Biochemist: The target is a bacterial DUF2493 domain-containing protein, and the binder is a nanobody. Numbering runs sequentially along each chain.
Target sequence: MRYVVSGSRIWSPSGQRVIRSIIQRWVVGLPADTVIVHGGARGVDTWVQQTAELYELKTEIYYPDWKKHGKAAGVIRNQQMINTKPDRVAIFWNGTSRGTKDMIDRALKAGISVEVPLTGDVLHPPETIT
Starting nanobody: QVQLVETGGGLVQAGGSLRLSCAASGRTFSNYHMAWFRQAPGTEREFVALIGRDGSTLYADSVKGRFVISRDNDKNMAYLQMNSLKSEDTAIYYCGAKEYGRRRRPTSPSSIDYWGQGTQVTVSS

The predicted pose of the binder on its target:
Amino acid sequence: MRYVVSGSRIWSPSGQRVIRSIIQRWVVGLPADTVIVHGGARGVDTWVQQTAELYELKTEIYYPDWKKHGKAAGVIRNQQMINTKPDRVAIFWNGTSRGTKDMIDRALKAGISVEVPLTGDVLHPPETIT
Amino acid sequence: QVQLVETGGGLVQAGGSLRLSCAASGRTFSNYHMAWFRQAPGTEREFVALIGRDGSTLYADSVKGRFVISRDNDKNMAYLQMNSLKSEDTAIYYCGAKEYGRRRRPTSPSSIDYWGQGTQVTVSS
Repeated sequence: MRYVVSGSRIWSPSGQRVIRSIIQRWVVGLPADTVIVHGGARGVDTWVQQTAELYELKTEIYYPDWKKHGKAAGVIRNQQMINTKPDRVAIFWNGTSRGTKDMIDRALKAGISVEVPLTGDVLHPPETIT
Repeated sequence: QVQLVETGGGLVQAGGSLRLSCAASGRTFSNYHMAWFRQAPGTEREFVALIGRDGSTLYADSVKGRFVISRDNDKNMAYLQMNSLKSEDTAIYYCGAKEYGRRRRPTSPSSIDYWGQGTQVTVSS
């Protein structure tokens, strides 16, 4: 199973404690053969990477190429992760970060449901009219 | 083969501090998760703390905020700094090493490949 993960870089101290606990519970529930795909950013990406190391899950990291793409590097990297055809997307969003919103929008556009472990919600892509 | 030797246990009053050390012998220390477990009389070994190869840490809820695990790969050492000790912390403390690659729950004693002999920590009221 392939999971793309996205989340906010900036959290209050109390928010950080909560989200790191949620990440741990989420990782514990993953199948042993899971590959976690993330963008290598600080915050959620770093905490997911650290937890995956402890539980020995495979990771693939897609760093933005700021040198090549400048301001667009973040969104290009987000599309690269979606292009790996993940089975699921999980987001850990503080409600304001634009990079995490960009990932949500790209996942839904690609027909991929978005899991929100903090709330337990699942965001479903629009129905396709045939 | 890895051999582990714990030191630093002893008797301490509640509220006090101790630092446990775990010396490892072997060339592959950097490829191990290092852990501390503890066992009180009449109980099973329970997870205390874990430090990964990259320095990532995980703590049991009962010690979170009071204990700090660390490692020194150059010296083949792992440490457990225990602060604000309680009588409930009284136990034999075991250093454990888990080789990376087996993909088991790292908080389970069955995941540990090598154990030390243990060091007694006694917290008096």
The structures and binding outcomes we discuss are all computational estimates from predicted interfaces; nothing has been measured. The starting design is the current lead, so take the G52D, L58F, G101F mutant first. Is it an improvement or a regression in binding?

Structural biologist: A regression, and a large one by prediction. In the lead, the binder's L58 in CDR2 lies against target Q24 and Y55, G52 only grazes L54, and G101 in CDR3 makes a backbone H-bond to E56. The mutant has no reliably predicted interface, so its contacts can't be read. Bulky phenylalanine replacing G101 may disturb that backbone contact, but three changes came together and none can be singled out.

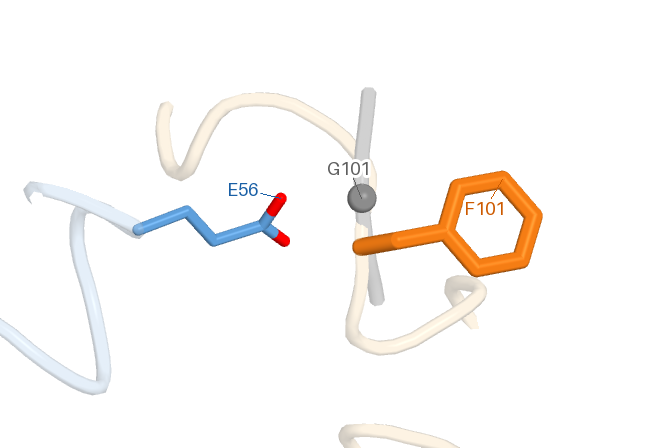
G101F near target residue E56, with the old side chain in gray, the new one in orange and the target's residues in blue, the variant being laid onto the earlier design's pose. Here and below, any dashes link polar atoms that lie close in one sampled model; some don't hold up in repeat predictions, and the text doesn't count them.

Biochemist: The lead is unchanged, then. Assume S56G and R103K are introduced into it. Is binding predicted to drop?

Structural biologist: No, it's predicted to stay about level, so the lead stands. S56 in CDR2 sits against Q50 and L54, and glycine leaves only a trace of that contact. In CDR3, R103 makes slight contact with A32 and E56, while K103 rests more firmly on E56. H33 also reaches L54, and T57 adds a backbone H-bond to Q24. Keeping a positive charge at 103, near acidic E56, probably helps make the swap tolerable.

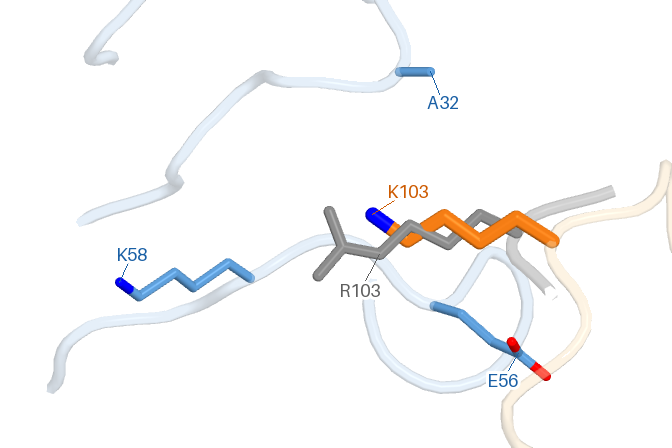
R103K, shown with target residues A32, E56 and K58.

Biochemist: Judge the S56V, G101M mutant, also built on the starting design: does binding drop?

Structural biologist: Yes, it drops a long way in the prediction. The lead has S56 against Q50 and L54, and G101 holding E56 through its backbone. With both replaced, the model offers no dependable placement of the binder. Methionine is much larger than glycine, so crowding beside E56 is a reasonable suspicion, though V56 could equally be responsible.

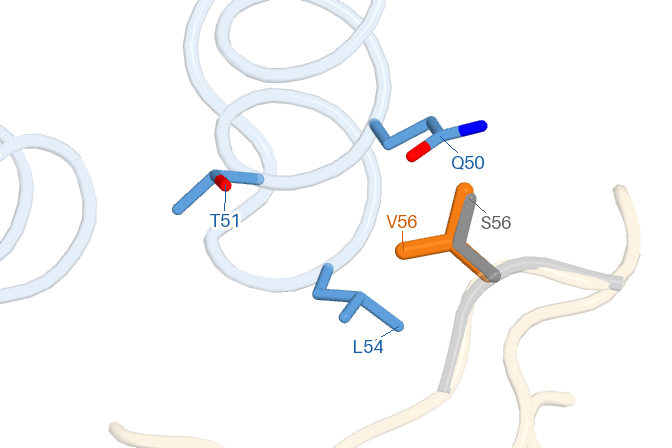
S56V near target residues Q50, T51 and L54, with the variant laid onto the earlier design's pose.

Biochemist: Still the starting design as lead. Does the L58T, P106L mutant enhance binding?

Structural biologist: No, it's predicted to reduce binding severely. L58 covers Q24 and Y55, and P106 in CDR3 also lies against Y55, so both changes fall on binder residues that meet the same target side chain. The mutant's interface isn't predicted with any confidence. Threonine is smaller and more polar than leucine, which may weaken the greasy contact, but P106L could share the blame.

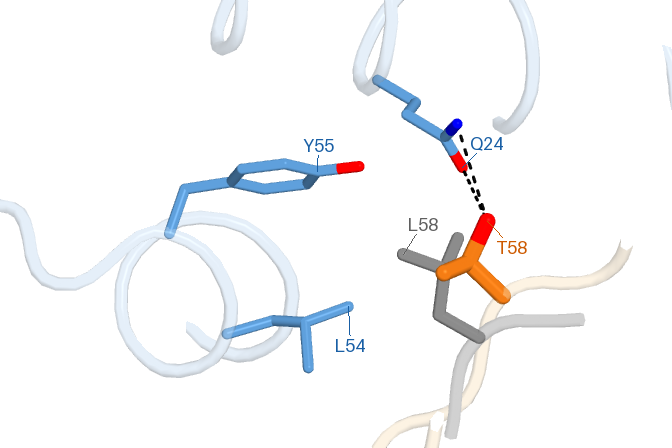
L58T, shown with target residues Q24, L54 and Y55.

Biochemist: Now D54E, S56G and R103K together, on the same lead. Does this strengthen, weaken or preserve binding?

Structural biologist: It strengthens binding, by this estimate, and becomes the current lead. D54 in CDR2 sits against E53, an unfavorable pairing of like charges. E54 still lies there, but also H-bonds to Q49 and, through its backbone, to Q50. R53 adds a backbone H-bond to E53, and H33 bonds to E53's side chain rather than its backbone while also meeting L54. G56 and K103 make only slight contacts, and L50 loses most of its hold on L54. Since S56G and R103K came out level without D54E, the gain points to D54E, perhaps because the longer acid can reach Q49.

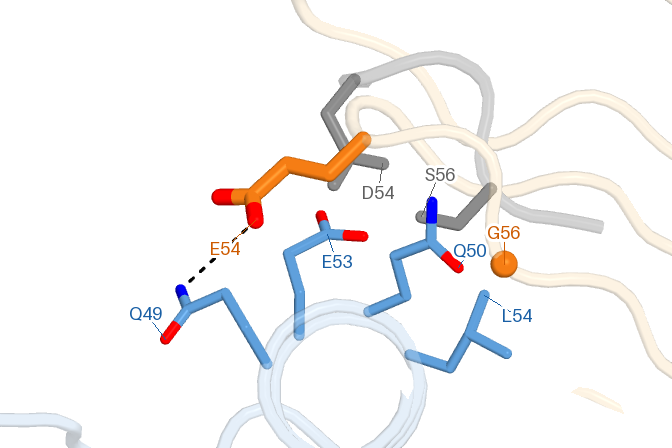
D54E and S56G, shown with target residues Q49, Q50, E53 and L54.

Biochemist: With E54, G56 and K103 now in the lead, is the L50W mutant an improvement or a regression?

Structural biologist: A regression, predicted to be large. L50 in CDR2 has only a glancing contact with L54, so there is little to lose there. Tryptophan is far bulkier, yet the model gives no trustworthy interface to show what it does. The contacts don't explain so big a fall.

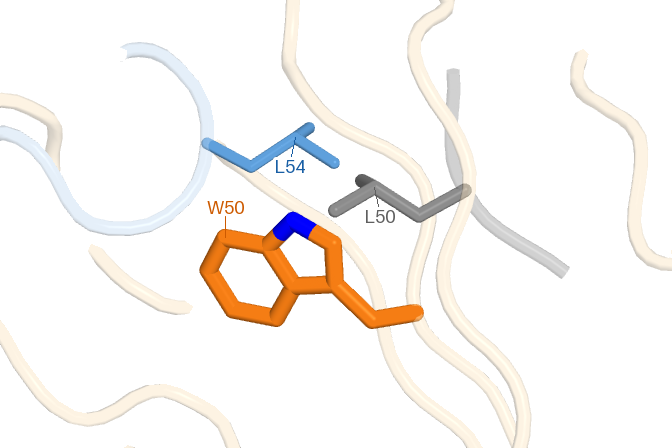
L50W, shown with target residue L54.

Biochemist: Same lead. Assume T107G is introduced in CDR3. Is binding predicted to drop?

Structural biologist: No, it's predicted to rise, so G107 joins the current lead. Neither T107 nor G107 has a steady contact with the target. Glycine is smaller and more flexible, so an indirect effect on the loop is possible, but the contacts don't account for the gain.

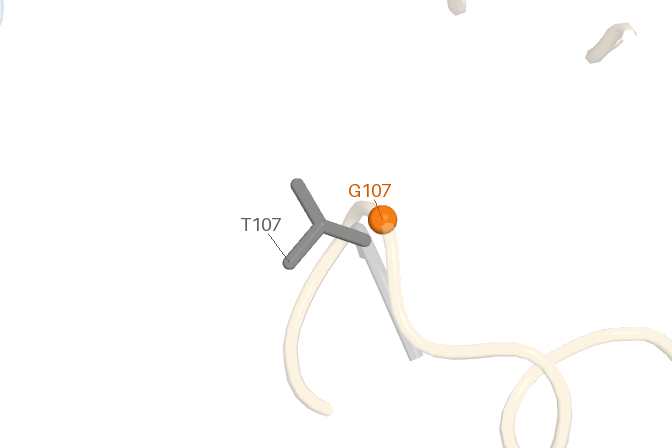
T107G, with no target residue close enough to be drawn.

Biochemist: Next, E54Y on that updated lead. Does binding drop?

Structural biologist: Yes, and the predicted drop is large. E54 H-bonds to Q49, makes a backbone H-bond to Q50 and lies along E53. With tyrosine there, the model no longer commits to an interface. The likely problem is a bulky, uncharged ring where a slimmer acidic chain fits.

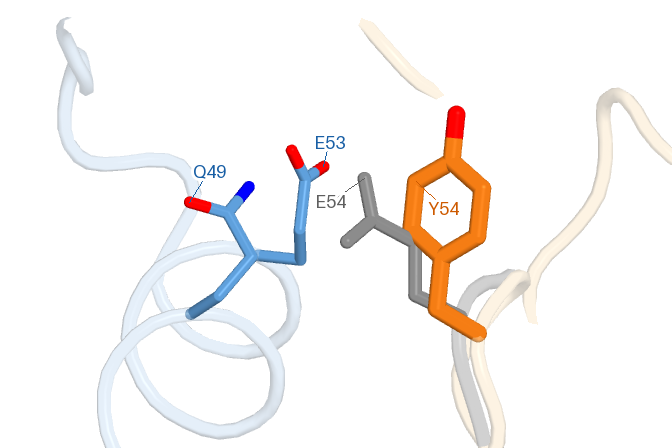
E54Y, shown with target residues Q49 and E53.

Biochemist: E54 stays, then. Does L58I enhance binding over the current lead?

Structural biologist: No, predicted binding is essentially unaltered, and the lead keeps L58. In this lead, L58 touches Q24 and L54; I58 touches L54 and Y55 instead. Both side chains are greasy and similar in size, which probably explains why one can stand in for the other.

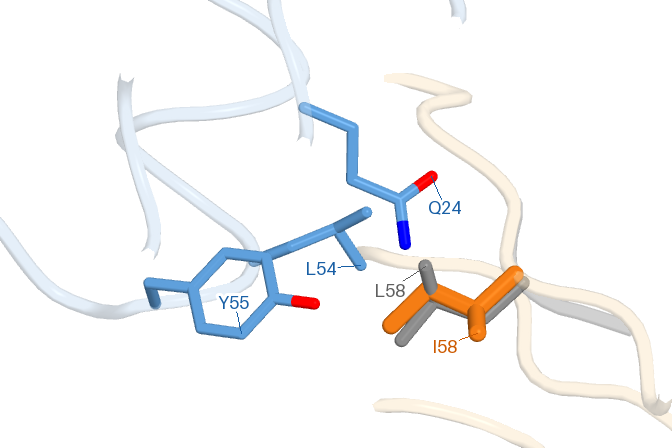
L58I, shown with target residues Q24, L54 and Y55.

Biochemist: What about L50G, R53E and Y100R together on that lead: do they strengthen, weaken or preserve binding?

Structural biologist: They weaken it greatly, by this estimate. R53 forms a salt bridge with E53 and a backbone H-bond to it, Y100 in CDR3 covers E53 and E56, and L50 just brushes L54. No firm interface is predicted for the mutant. R53E would set one negative charge against another, a plausible cause of trouble, but L50G and Y100R haven't been separated from it.

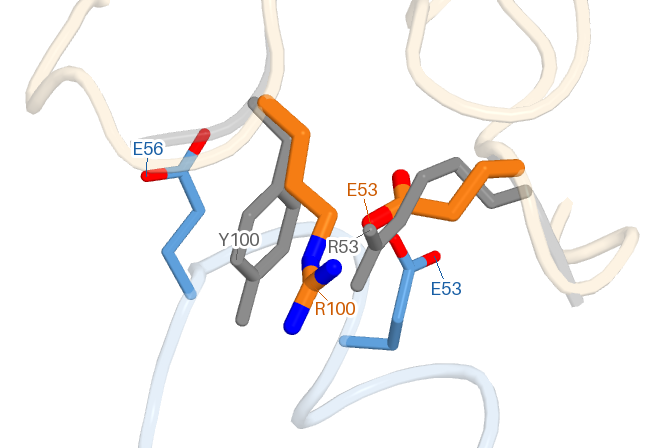
Y100R and R53E near target residues E53 and E56, with the variant laid onto the earlier design's pose.

Biochemist: The lead holds. Is the T57V, Y100L mutant an improvement or a regression?

Structural biologist: Neither; it's predicted to perform on par, so the lead isn't replaced. V57 keeps the faint contact T57 has with L54. L100 still covers E56 but gives up E53. R102 loses its backbone H-bond to E56, while L50 settles against L54 and K103 H-bonds to the backbone of A32. Leucine may keep enough nonpolar surface at 100 to serve, with the other shifts roughly balancing out.

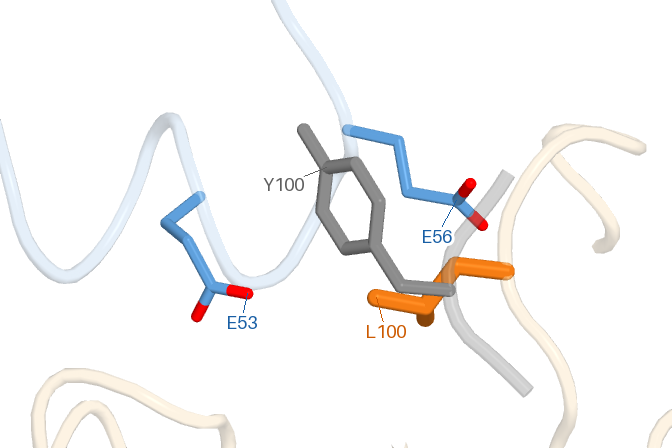
Y100L, shown with target residues E53 and E56.

Biochemist: Assume L50W returns, this time with G55L, on the lead carrying G107. Is binding predicted to drop?

Structural biologist: No, it's predicted to rise, and this mutant becomes the current lead. W50 makes the same marginal contact with L54 as L50 did, and L55 is no closer to Q50 than G55 was. R102's backbone H-bond to E56 is even lost, so the contacts don't explain the gain. L50W did badly earlier, but that lead lacked both L55 and G107; either or both may make the tryptophan acceptable.

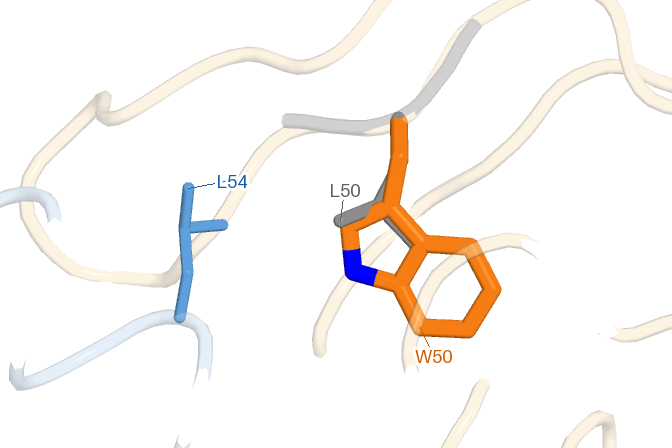
L50W, shown with target residue L54.

Biochemist: So W50 and L55 are now in the lead. Judge G52S, R53K and E54N on top of them: does binding drop?

Structural biologist: Yes, far down in the prediction. R53 pairs with E53 by salt bridge and backbone H-bond. E54 bonds to Q49 and, through its backbone, to Q50 and E53, while G52 lightly meets E53 and L54. The mutant yields no believable interface. R53K preserves the positive charge, whereas E54N removes a negative one, so N54 is a suspect, but the three changes can't be untangled.

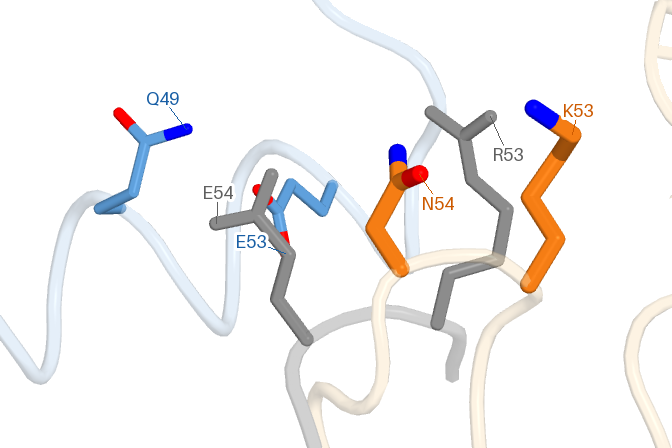
E54N and R53K, shown with target residues Q49 and E53.

Biochemist: Same lead, with H33L, E54L and T57A. Does this mutant enhance binding?

Structural biologist: No, it's predicted to reduce binding drastically. H33 in CDR1 H-bonds to E53 and lies against E53 and L54, E54 has its bonds to Q49, Q50 and E53, and T57 makes slight contact with L54. Again there's no interface to trust. Leucine at 33 and 54 can't form side-chain H-bonds, a likely handicap beside these polar residues, though no single change can be held responsible.

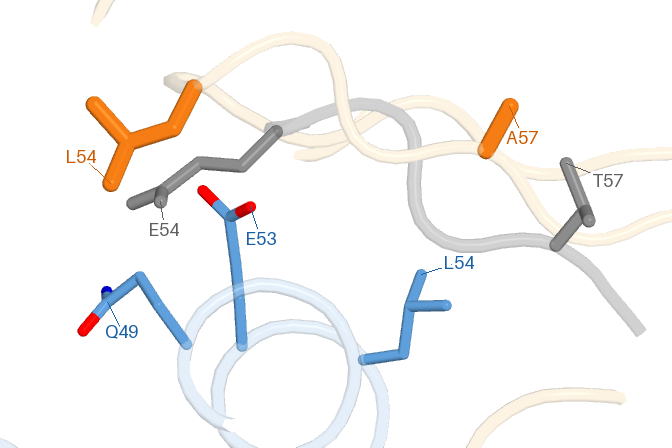
E54L and T57A, shown with target residues Q49, E53 and L54.

Biochemist: Then E54S alone on the current lead. Does it strengthen, weaken or preserve binding?

Structural biologist: It weakens binding, by this estimate, plainly but without the collapse seen in some mutants. S54 keeps the backbone H-bonds to Q50 and E53, touches Q50 and H-bonds to E53, but the bond to Q49 is gone. H33 shifts its H-bond from E53 to E56, and R102 regains its backbone bond to E56. Serine is shorter and uncharged, so losing Q49 may outweigh those gains.

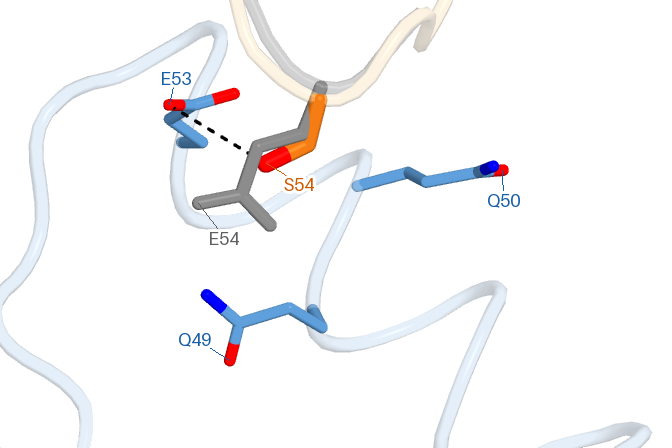
E54S, shown with target residues Q49, Q50 and E53.

Biochemist: Which design stands as the overall best?

Structural biologist: The lead with L50W, D54E, G55L, S56G, R103K and T107G, predicted to bind far more strongly than the starting design.
Best design: QVQLVETGGGLVQAGGSLRLSCAASGRTFSNYHMAWFRQAPGTEREFVAWIGRELGTLYADSVKGRFVISRDNDKNMAYLQMNSLKSEDTAIYYCGAKEYGRKRRPGSPSSIDYWGQGTQVTVSS

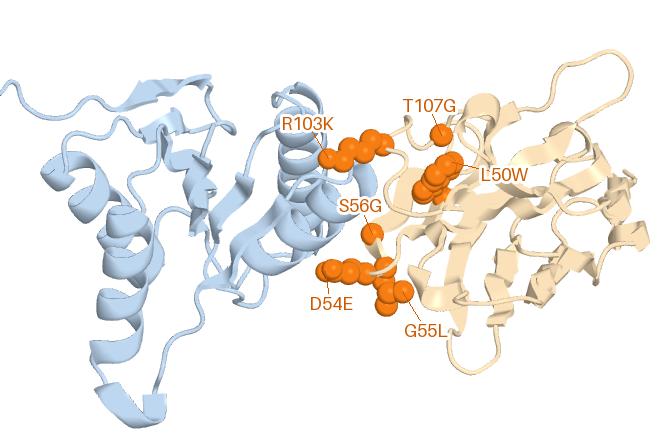
The whole final complex, with the target in pale blue, the binder in pale orange and the side chains that differ from the start as orange spheres.

Biochemist: So what does this target want from a binder?

Structural biologist: The predictions favor a binder that answers two acidic residues, E53 and E56, and the greasier L54 and Y55 beside them. Position 53 wants arginine to pair with E53; glutamate and lysine there appeared only in failing combinations. K98, never varied, forms a salt bridge with E56. Position 54 wants glutamate: aspartate looks weaker, and serine and tyrosine each lose on their own. H33 serves E53 and L54, and its one replacement, leucine, fell in a group.

Position 58 wants a greasy, mid-sized chain, leucine or isoleucine. At 100, tyrosine or leucine seems to work. P106 meets Y55 and is best left alone, though its only test was a paired one. Glycine looks prudent at 52 and 101, since every replacement sat in a failing group. Position 103 accepts arginine or lysine.

Avoid adding negative charge opposite E53 without a partner such as Q49 for it. Treat W50 as dependent on its surroundings, and remember that T107G helped without touching the target, so contacts alone don't tell the whole story.